# Redesigning a minibinder against a bacterial HutD family protein

The site on this bacterial HutD family protein posed a mixed chemical problem. Much of it was loop, where polar side chains and backbone groups needed hydrogen-bond partners, yet aromatic and aliphatic residues lay close by. A 63-residue minibinder with two helices had to accommodate both kinds of surface.

Target sequence: MQSINADQVPPQAWRNGGGRTRELLTLPAGTDWKLRVSLADIDADGPFSAFAGVERRFAVVQGAGVRLTFNEGERTLRPGDAPLRFDGAEAPHCTLVNGPTRDLNLMLRGGAGTMRAVQAGEWWHEGFEQRGLFTLVPGRWQTEPMGAGEDRIGHPVAAHTLLWGLPDGPCRFVPDDAAALGGWWLGFSERPA

Starting binder: ELDYNDPEDRAYYDYMQERFIAEAKEELAKLGLEFGKKESFAVAEKFADEFEEKHGPLPDFYI

Modelled complex:
């Protein structure tokens, strides 16, 4: 299991200077990835990049939200809204609702994946070959008991952390402040060759 | 193949990106433009393409 603290990943400016990205994880590592998880800061209105052959999931983590203009319509996303799934080739235009946002991206080249809001203290049981958790707040995560001696209080995890390679079986996350949105569950399975 | 999580590849990307931004700011200033403003986006992206052609890959950080 990997743990990536997003606050320790230096942000990299976009080529046009309109925002920054923290690339948290690529699988395989490098430019020929099949899975990419990133955290983007959007400072100015502008286009999304096109990613032919990529399925995207997108969620607003912080800020007032974004309005994404697709060929077929407009979608507005705010913190707390369900992640938006779209074809990477669509490349919507982004208009900031009011000031900068921070946004979580899950990108897949083939295979299957998910991005799902954490429901505090509820067990998440969807099966994927690889699973992760991105936290917004500090808390504790745990797996379903496999016998005697399981840690009943869970494992501590800091805010803004990507945990990747969660154990098989049900998982849950309990924020230290139970009223807060905790983060997102992430899942990925490669398509057979 | 470059991996931003590999320390040597990260050092390469950080160096190349800092160099690109510095050169882009200089070139944009000659045109009366400022890096990071929407009016300069197309020109900045053209400079990025020219920079890669001449010096090697830049990191793929975008939305």
């Amino acid at each position: 299991m990997q743990s990536i603290n997003a606050d320790q990943v230096p942000p990299q400016a976009w080529r046009n200077g309109g925002g920054r990205t923290r690339e948290l994880l690529t699988l395989p590592a490098g430019t020929d990835w099949k899975l990419r998880v990133s955290l983007a800061d959007i400072d100015a209105d502008g286009p999304f990049s096109a990613f032919a052959g990529v399925e995207r999931r997108f969620a607003v983590v912080q800020g007032a939200g974004v309005r994404l203009t697709f060929n077929e319509g407009e979608r507005t996303l705010r913190p707390g809204d369900a992640p938006l799934r779209f074809d990477g080739a669509e490349a919507p235009h982004c208009t900031l609702v009011n000031g900068p946002t921070r946004d979580l991206n899950l990108m897949l080249r083939g295979g299957a994946g998910t991005m799902r809001a954490v429901q505090a203290g509820e067990w998440w049981h969807e099966g994927f070959e690889q699973r992760g958790l991105f936290t917004l707040v500090p808390g504790r995560w745990q797996t379903e008991p496999m016998g005697a001696g399981e840690d009943r209080i869970g494992h501590p995890v800091a805010a803004h952390t990507l945990l990747w390679g969660l154990p098989d079986g049900p998982c849950r996350f309990v924020p230290d402040d139970a009223a807060a949105l905790g983060g997102w569950w992430l899942g990925f399975s490669e398509r057979p060759a | 193949e470059l991996d931003y999580n590999d320390p040597e590849d990260r050092a390469y990307y950080d160096y190349m990106q800092e160099r690109f931004i510095a050169e882009a700011k200089e070139e944009l200033a000659k045109l009366g433009l400022e890096f990071g403003k929407k009016e300069s986006f197309a020109v900045a992206e053209k400079f990025a393409d020219e920079f890669e052609e001449k010096h090697g890959p830049l990191p793929d950080f975008y939305i």

All structures and binding outcomes here were predicted by computer, not measured. In each round, a script chose replacements and applied them to the running best.

1. F35Y/E52D changed the binder's loop residue Phe35, which lay against target Arg15, Asn16 and Gly17, and its helix 2 residue Glu52, which formed a salt bridge with that arginine. Compared with the starting design, the variant showed a gain in predicted affinity and became the running best. Tyr35 hydrogen-bonded to the backbone of target Trp14, Arg15 and Gly17, while Asp52 kept the bridge. The added hydroxyl plausibly helped by satisfying backbone groups, though neither replacement was tested alone.

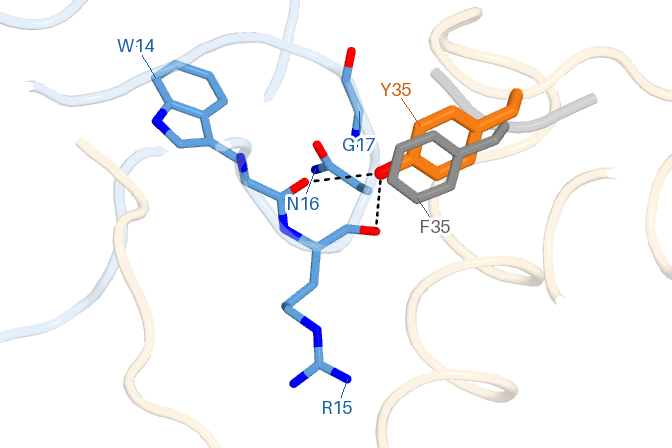
F35Y beside target Trp14, Arg15, Asn16 and Gly17, with the old side chain gray, the new one orange and target residues blue. Each close-up shows one of several predicted models, with close polar atoms joined by dashes; some don't hold up in repeat predictions, and the text doesn't count them.

2. Y13F/K38R/A44S/A48F altered Tyr13 in helix 1, which touched target Gln12, and three helix 2 residues: Lys38 paired with target Asp45, while Ala44 and Ala48 met target Asn16 and Arg15, respectively. The predicted affinity trailed that of the running best by a wide margin. No reliable bound structure emerged. Crowding from a ring in place of the small Ala48 was one possible cause.

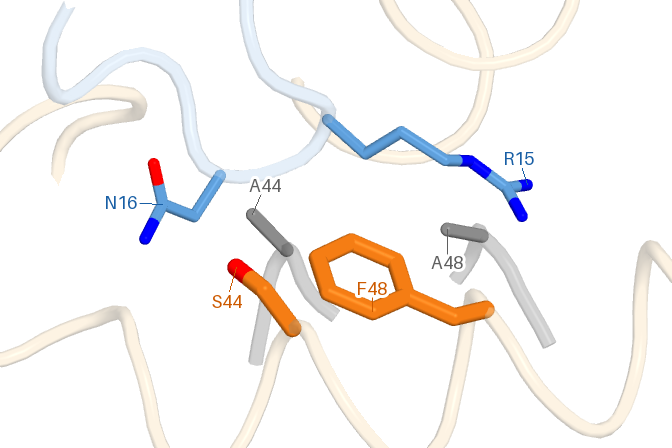
A48F and A44S near target Arg15 and Asn16.

3. E1M/F41I replaced the binder's first residue, which hydrogen-bonded to target Thr31 near the like-charged Asp32, and Phe41 in helix 2, which rested on target Asn16 and Gly18. The result was a decline in modelled binding. Met1 made no lasting contact, whereas Ile41 kept both partners and added target Ala44. Binder Gln17 and Tyr35 lost hydrogen bonds to target Arg15, which may have outweighed any relief of charge repulsion.

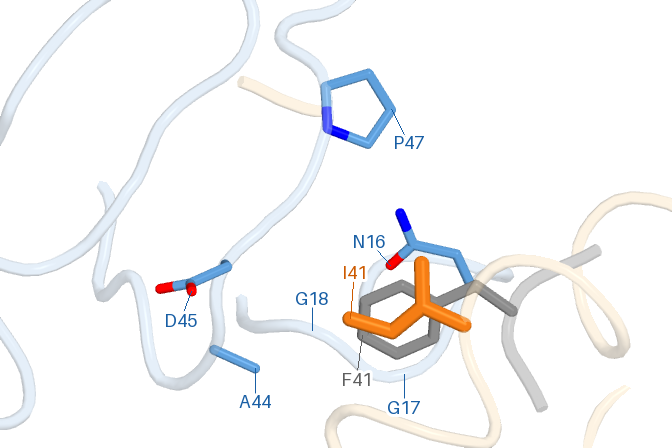
F41I with target Asn16, Gly18 and Ala44.

4. F41Y/Y62F added a hydroxyl to the ring lying on target Asn16 and Gly18, and removed one from Tyr62 in the binder's tail, which touched target Trp14, Arg15 and Ser49. The pair was expected to weaken binding greatly. The binder could not be placed with confidence, leaving no contacts to explain why such small changes cost so much.

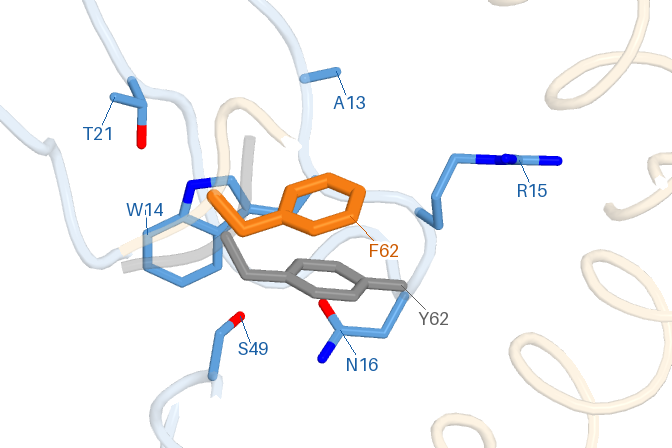
Y62F near target Trp14, Arg15 and Ser49.

5. F20M/F51R removed two binder rings near target Arg15: Phe20 in helix 1 lay against it, and Phe51 in helix 2 grazed it. Relative to the running best, this made the predicted interaction weaker. The bound arrangement was uncertain, but the new arginine may have repelled the target's, and methionine offered no flat face for it to rest on.

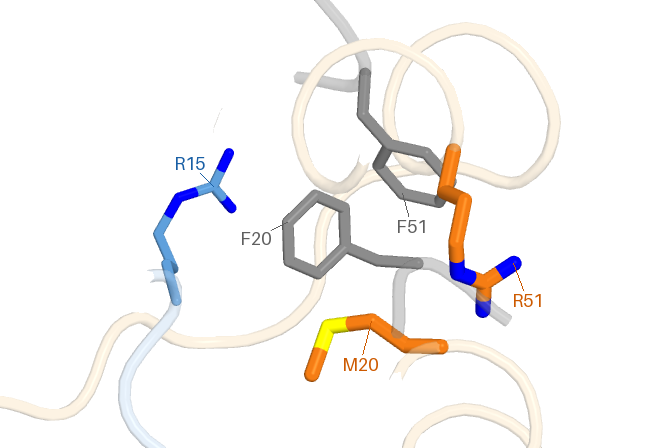
F20M and F51R around target Arg15.

6. K38E/Y62E reversed the charge of Lys38, the salt-bridge partner of target Asp45, and put an acid in place of the ring touching target Trp14, Arg15 and Ser49. The modelled complex appeared far more stable than the running best, and both replacements were kept. Glu38 lay along target Asp45, Gly46 and His93 and hydrogen-bonded to the histidine. Glu62 hydrogen-bonded to target Ser49 and touched target Phe51. These bonds may have outweighed both the repulsion from Asp45 and the loss of two backbone hydrogen bonds made by binder Phe61.

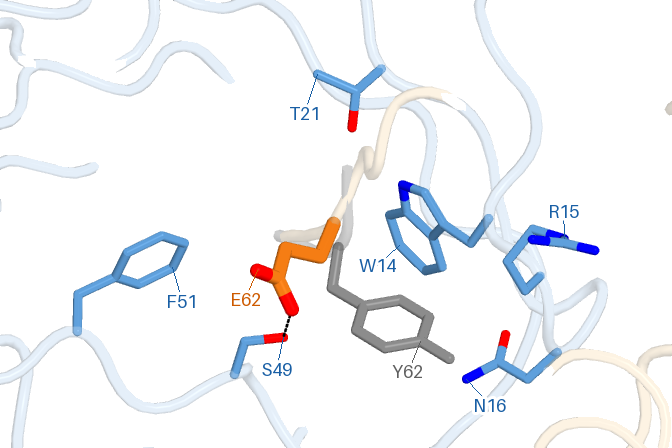
Y62E with target Trp14, Arg15, Ser49 and Phe51.

7. E38D/L58F shortened the acid that reached target His93 and enlarged Leu58, a tail residue that only brushed target Arg15. Against the running best, the variant showed a large loss of computed affinity. Asp38 touched only target Asp45, and Phe58 remained marginal. The shorter acid probably kept an unfavorable neighbor while giving up the compensating hydrogen bond.

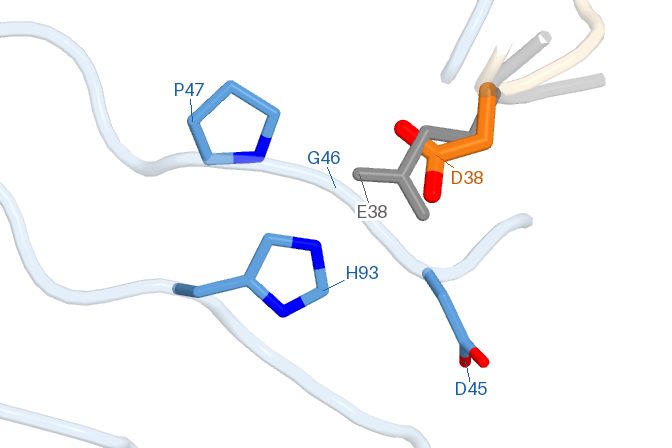
E38D beside target Asp45, Gly46, Pro47 and His93.

8. F20Y/F41Y/E45D/A48L changed binder Phe20 and Ala48, both against target Arg15, along with Phe41, which covered target Asn16, Gly18 and Pro47, and Glu45, which hydrogen-bonded to that asparagine. The predicted affinity fell far short of the running best. Tyr20 gained a bond to the Arg15 backbone and Leu48 still touched the arginine, but Tyr41 lost Gly18 and binder Asp45 had no steady partner. The aspartate was probably too short to reach target Asn16.

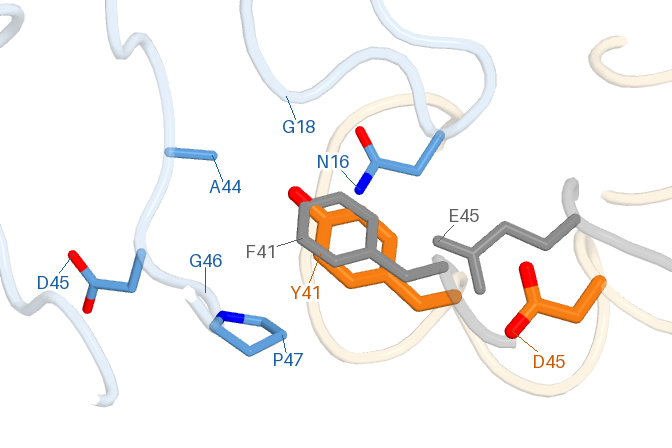
F41Y and E45D near target Asn16, Gly18 and Pro47.

9. Y4T/K46D/H55N/F61L replaced binder loop residues Tyr4 and Phe61, both contacting target Gln12, and two helix 2 residues without steady target contacts. Predicted binding improved, and all four were carried forward. Thr4 retained the hydrogen bond to Gln12. Leu61 touched target Gln12, Thr21 and Glu23 and made a backbone hydrogen bond to Thr21, while binder Arg10 and Tyr13 gained bonds to the target backbone. Leucine may have let the tail settle against the strand, although its share of the gain was not isolated.

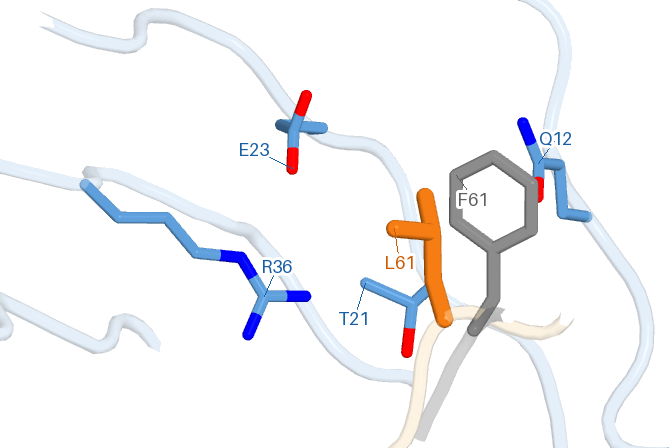
F61L with target Gln12, Thr21, Glu23 and Arg36.

10. E38I/F41L/F51L/E62W put hydrophobic residues in place of the glutamates bonded to target His93 and Ser49. It also exchanged the ring covering target Asn16, Gly18 and Pro47, and the one skimming target Arg15, for leucines. The set was expected to weaken binding severely. No dependable structure resulted, but isoleucine and tryptophan were unlikely to reproduce the glutamates' hydrogen bonds.

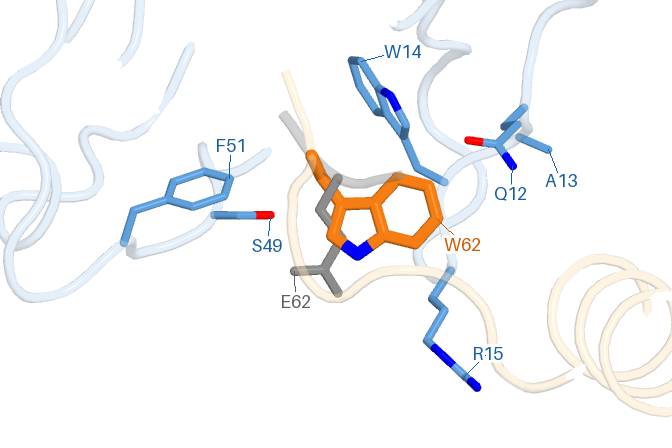
E62W near target Trp14, Ser49 and Phe51.

11. D60F/L61F placed two rings in the tail, where Asp60 had lightly touched target Gln12, Trp14 and Arg15, and Leu61 had met target Gln12, Thr21 and Glu23. The computed interaction was weaker than that of the running best. Phe60 lay against Arg15, but binder Gln17 and Leu58 lost their contacts with it, and Phe61 lacked the backbone bond to Thr21. The added bulk seemed to displace useful interactions.

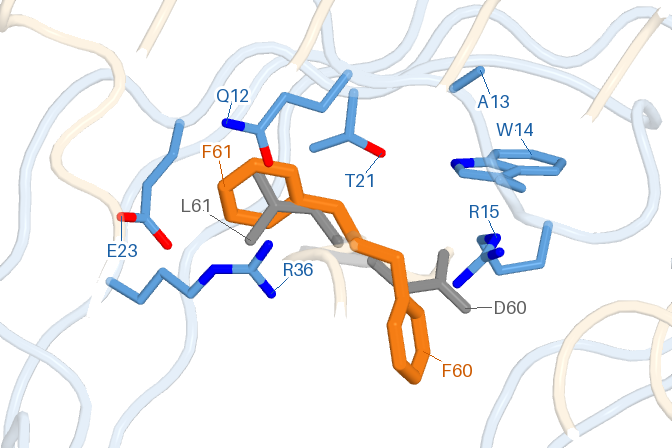
L61F and D60F with target Gln12, Arg15, Thr21 and Glu23.

12. Y35M/L61Y removed the tyrosine bonded to the backbone of target Arg15 and Gly17, and enlarged the leucine beside target Thr21. The modelled complex appeared much less stable than the running best, and its geometry was unresolved. Methionine could not supply the hydroxyl's bonds, and a ring at 61 may have fitted poorly.

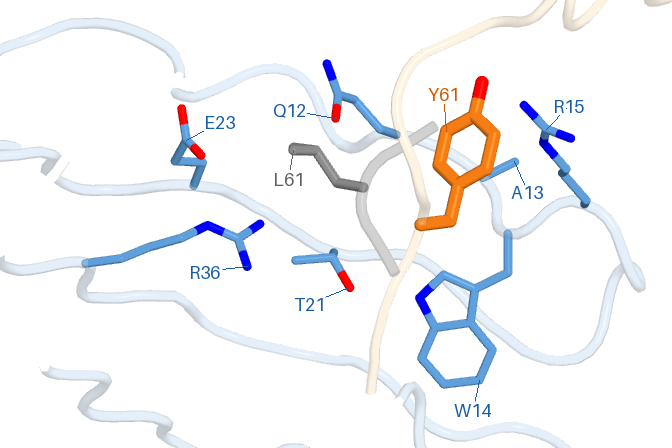
L61Y beside target Gln12, Thr21 and Glu23.

13. Q17T/Y35F/F41L/L61V trimmed four binder side chains: Gln17 in helix 1, hydrogen-bonded to target Arg15; Tyr35 and Phe41, both on target Asn16 and nearby residues; and Leu61, against target Thr21. The variant showed a steep loss of predicted affinity relative to the running best. No trustworthy placement was found. Shorter reach and the missing hydroxyl were plausible causes that could not be separated.

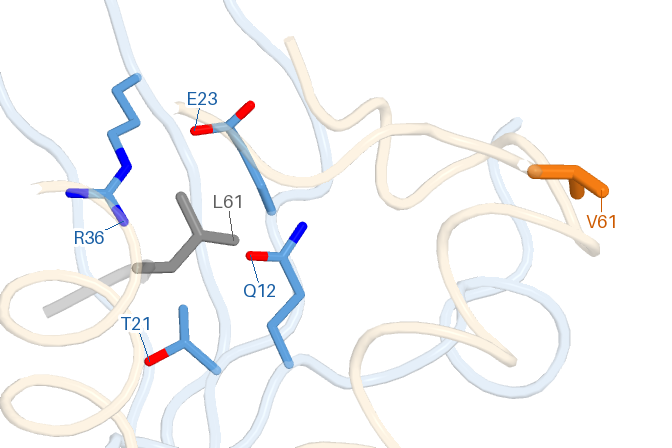
L61V, laid onto the earlier design's pose, with target Gln12, Thr21, Glu23 and Arg36.

14. E38L/I63F replaced the glutamate bonded to target His93 and the binder's terminal Ile63, which sat among target Trp14, Ala40, Ile42 and Phe48. The computed affinity trailed that of the running best. Phe63 kept those neighbors and reached target Phe58 and Ser49, but Leu38 touched His93 without a hydrogen bond. Binder Thr4 and Glu62 also lost theirs, so the new contacts apparently did not repay the polar losses.

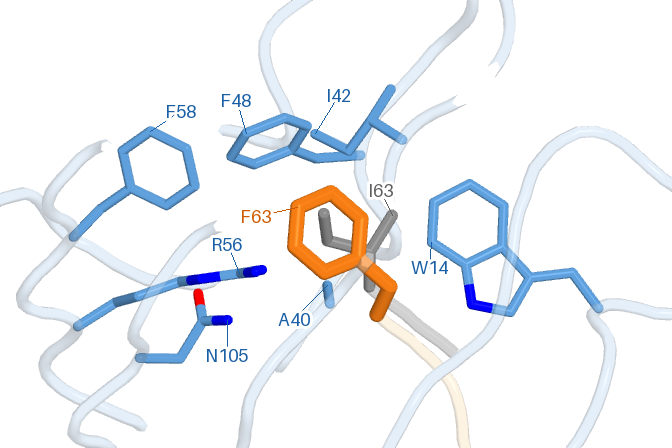
I63F among target Trp14, Ala40, Ile42, Phe48 and Phe58.

15. Y13L/L61N changed Tyr13, which touched target Gln12 and bonded to the backbone of target Ala13, and Leu61, which spanned target Gln12, Thr21 and Glu23. What followed was a decline in predicted binding. Leu13 had no stable contact, Asn61 retained only Gln12, and binder Thr4, Arg10 and Gln17 lost hydrogen bonds. Both helix 1 and the tail seemed to have loosened.

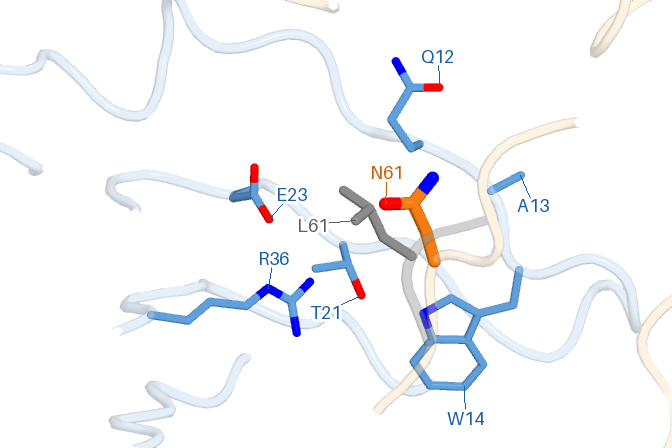
L61N near target Gln12, Thr21 and Glu23.

16. R10Y/G36T/F41Q/L58Q altered Arg10 in helix 1, which engaged target Pro10 and Pro11, and loop residue Gly36, which skirted target Asn16 to Gly18. It also made Phe41 and Leu58 polar where they rested on target Asn16 and Arg15, respectively. Binding was expected to weaken sharply. With no convincing bound model, lost nonpolar packing and crowding at 36 remained conjectures.

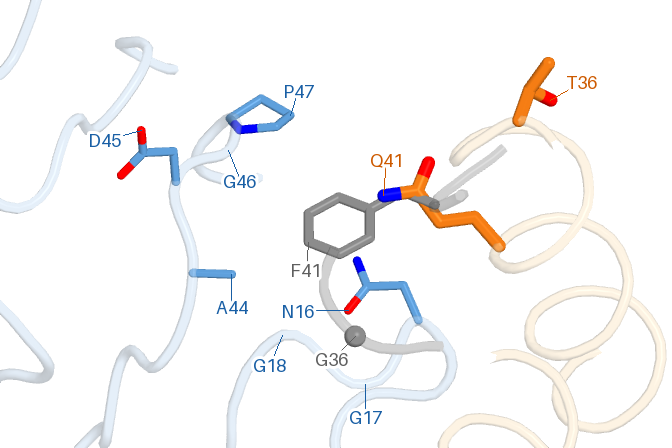
F41Q and G36T, laid onto the earlier design's pose, near target Asn16, Gly17, Gly18 and Pro47.

17. Y35S/G36L shrank the tyrosine bonded to the backbone of target Arg15 and Gly17, and enlarged the adjacent glycine at the edge of that target loop. This made the predicted interaction far weaker than in the running best. The binder's position was uncertain. Serine's hydroxyl probably could not reach as far, and leucine may have strained a bend suited to glycine.

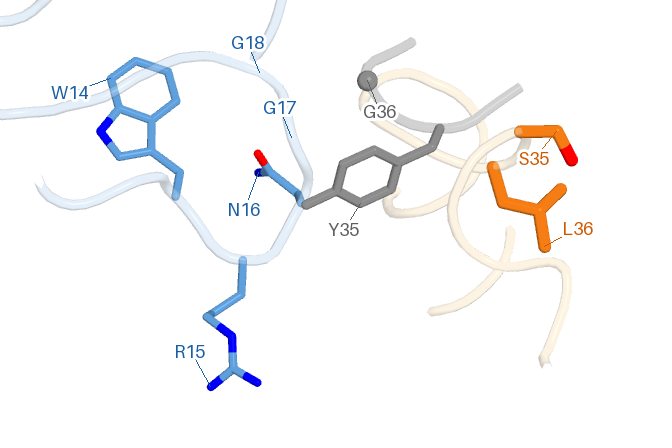
Y35S and G36L, laid onto the earlier design's pose, beside target Trp14 through Gly18.

18. F41I/D52E/P59F/I63V changed Phe41 on target Asn16, Gly18 and Pro47; Asp52, paired with target Arg15; the tail's Pro59, just touching target Gln12; and Ile63 in the target's hydrophobic cluster. The modelled complex appeared far less stable than the running best. Glu52 and Val63 kept their partners and Phe59 gained a backbone bond to Gln12, but Ile41 held only Asn16. Reduced packing there, with lost hydrogen bonds from binder Thr4 and Arg10, probably contributed.

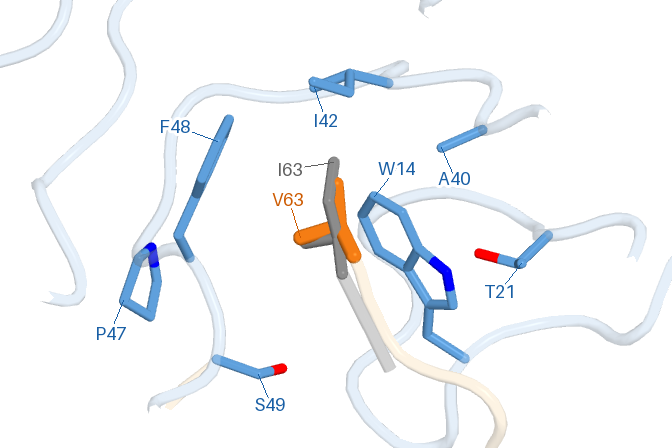
I63V among target Trp14, Ala40, Ile42 and Phe48.

The best design overall came from round 9. It carried Y4T/F35Y/K38E/K46D/E52D/H55N/F61L/Y62E, had a confidently modelled interface, and was predicted to bind far better than the start.

Final binder: ELDTNDPEDRAYYDYMQERFIAEAKEELAKLGLEYGKEESFAVAEDFADEFDEKNGPLPDLEI

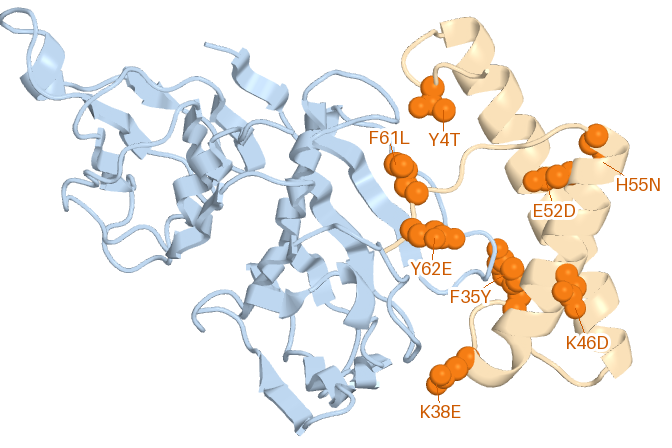
The final complex, with the target pale blue, the binder pale orange and side chains that differ from the start as orange spheres.

The predictions favored a binder that surrounded the target loop from Pro10 to Gly18. Tyrosine at binder position 35 bonded to its backbone, as did Arg10 and Tyr13, while Thr4 bonded to target Gln12. Target Arg15 was held by an acid at 52, Gln17 and nonpolar residues at 20, 48 and 58. Target Asn16 was met by phenylalanine at 41 and glutamate at 45. Beyond that loop, the favored binder had glutamates at 38 and 62 reaching target His93 and Ser49, leucine at 61 against target Thr21 and Glu23, and isoleucine at 63 in the hydrophobic cluster.

The predictions disfavored variants that gave up binder Tyr35 or Phe41, shortened the acids at 38 or 45, enlarged Gly36 or Ala48, replaced Leu61, or traded hydrogen bonds for hydrophobic bulk. Every round combined replacements, so these preferences for individual positions remained inferences.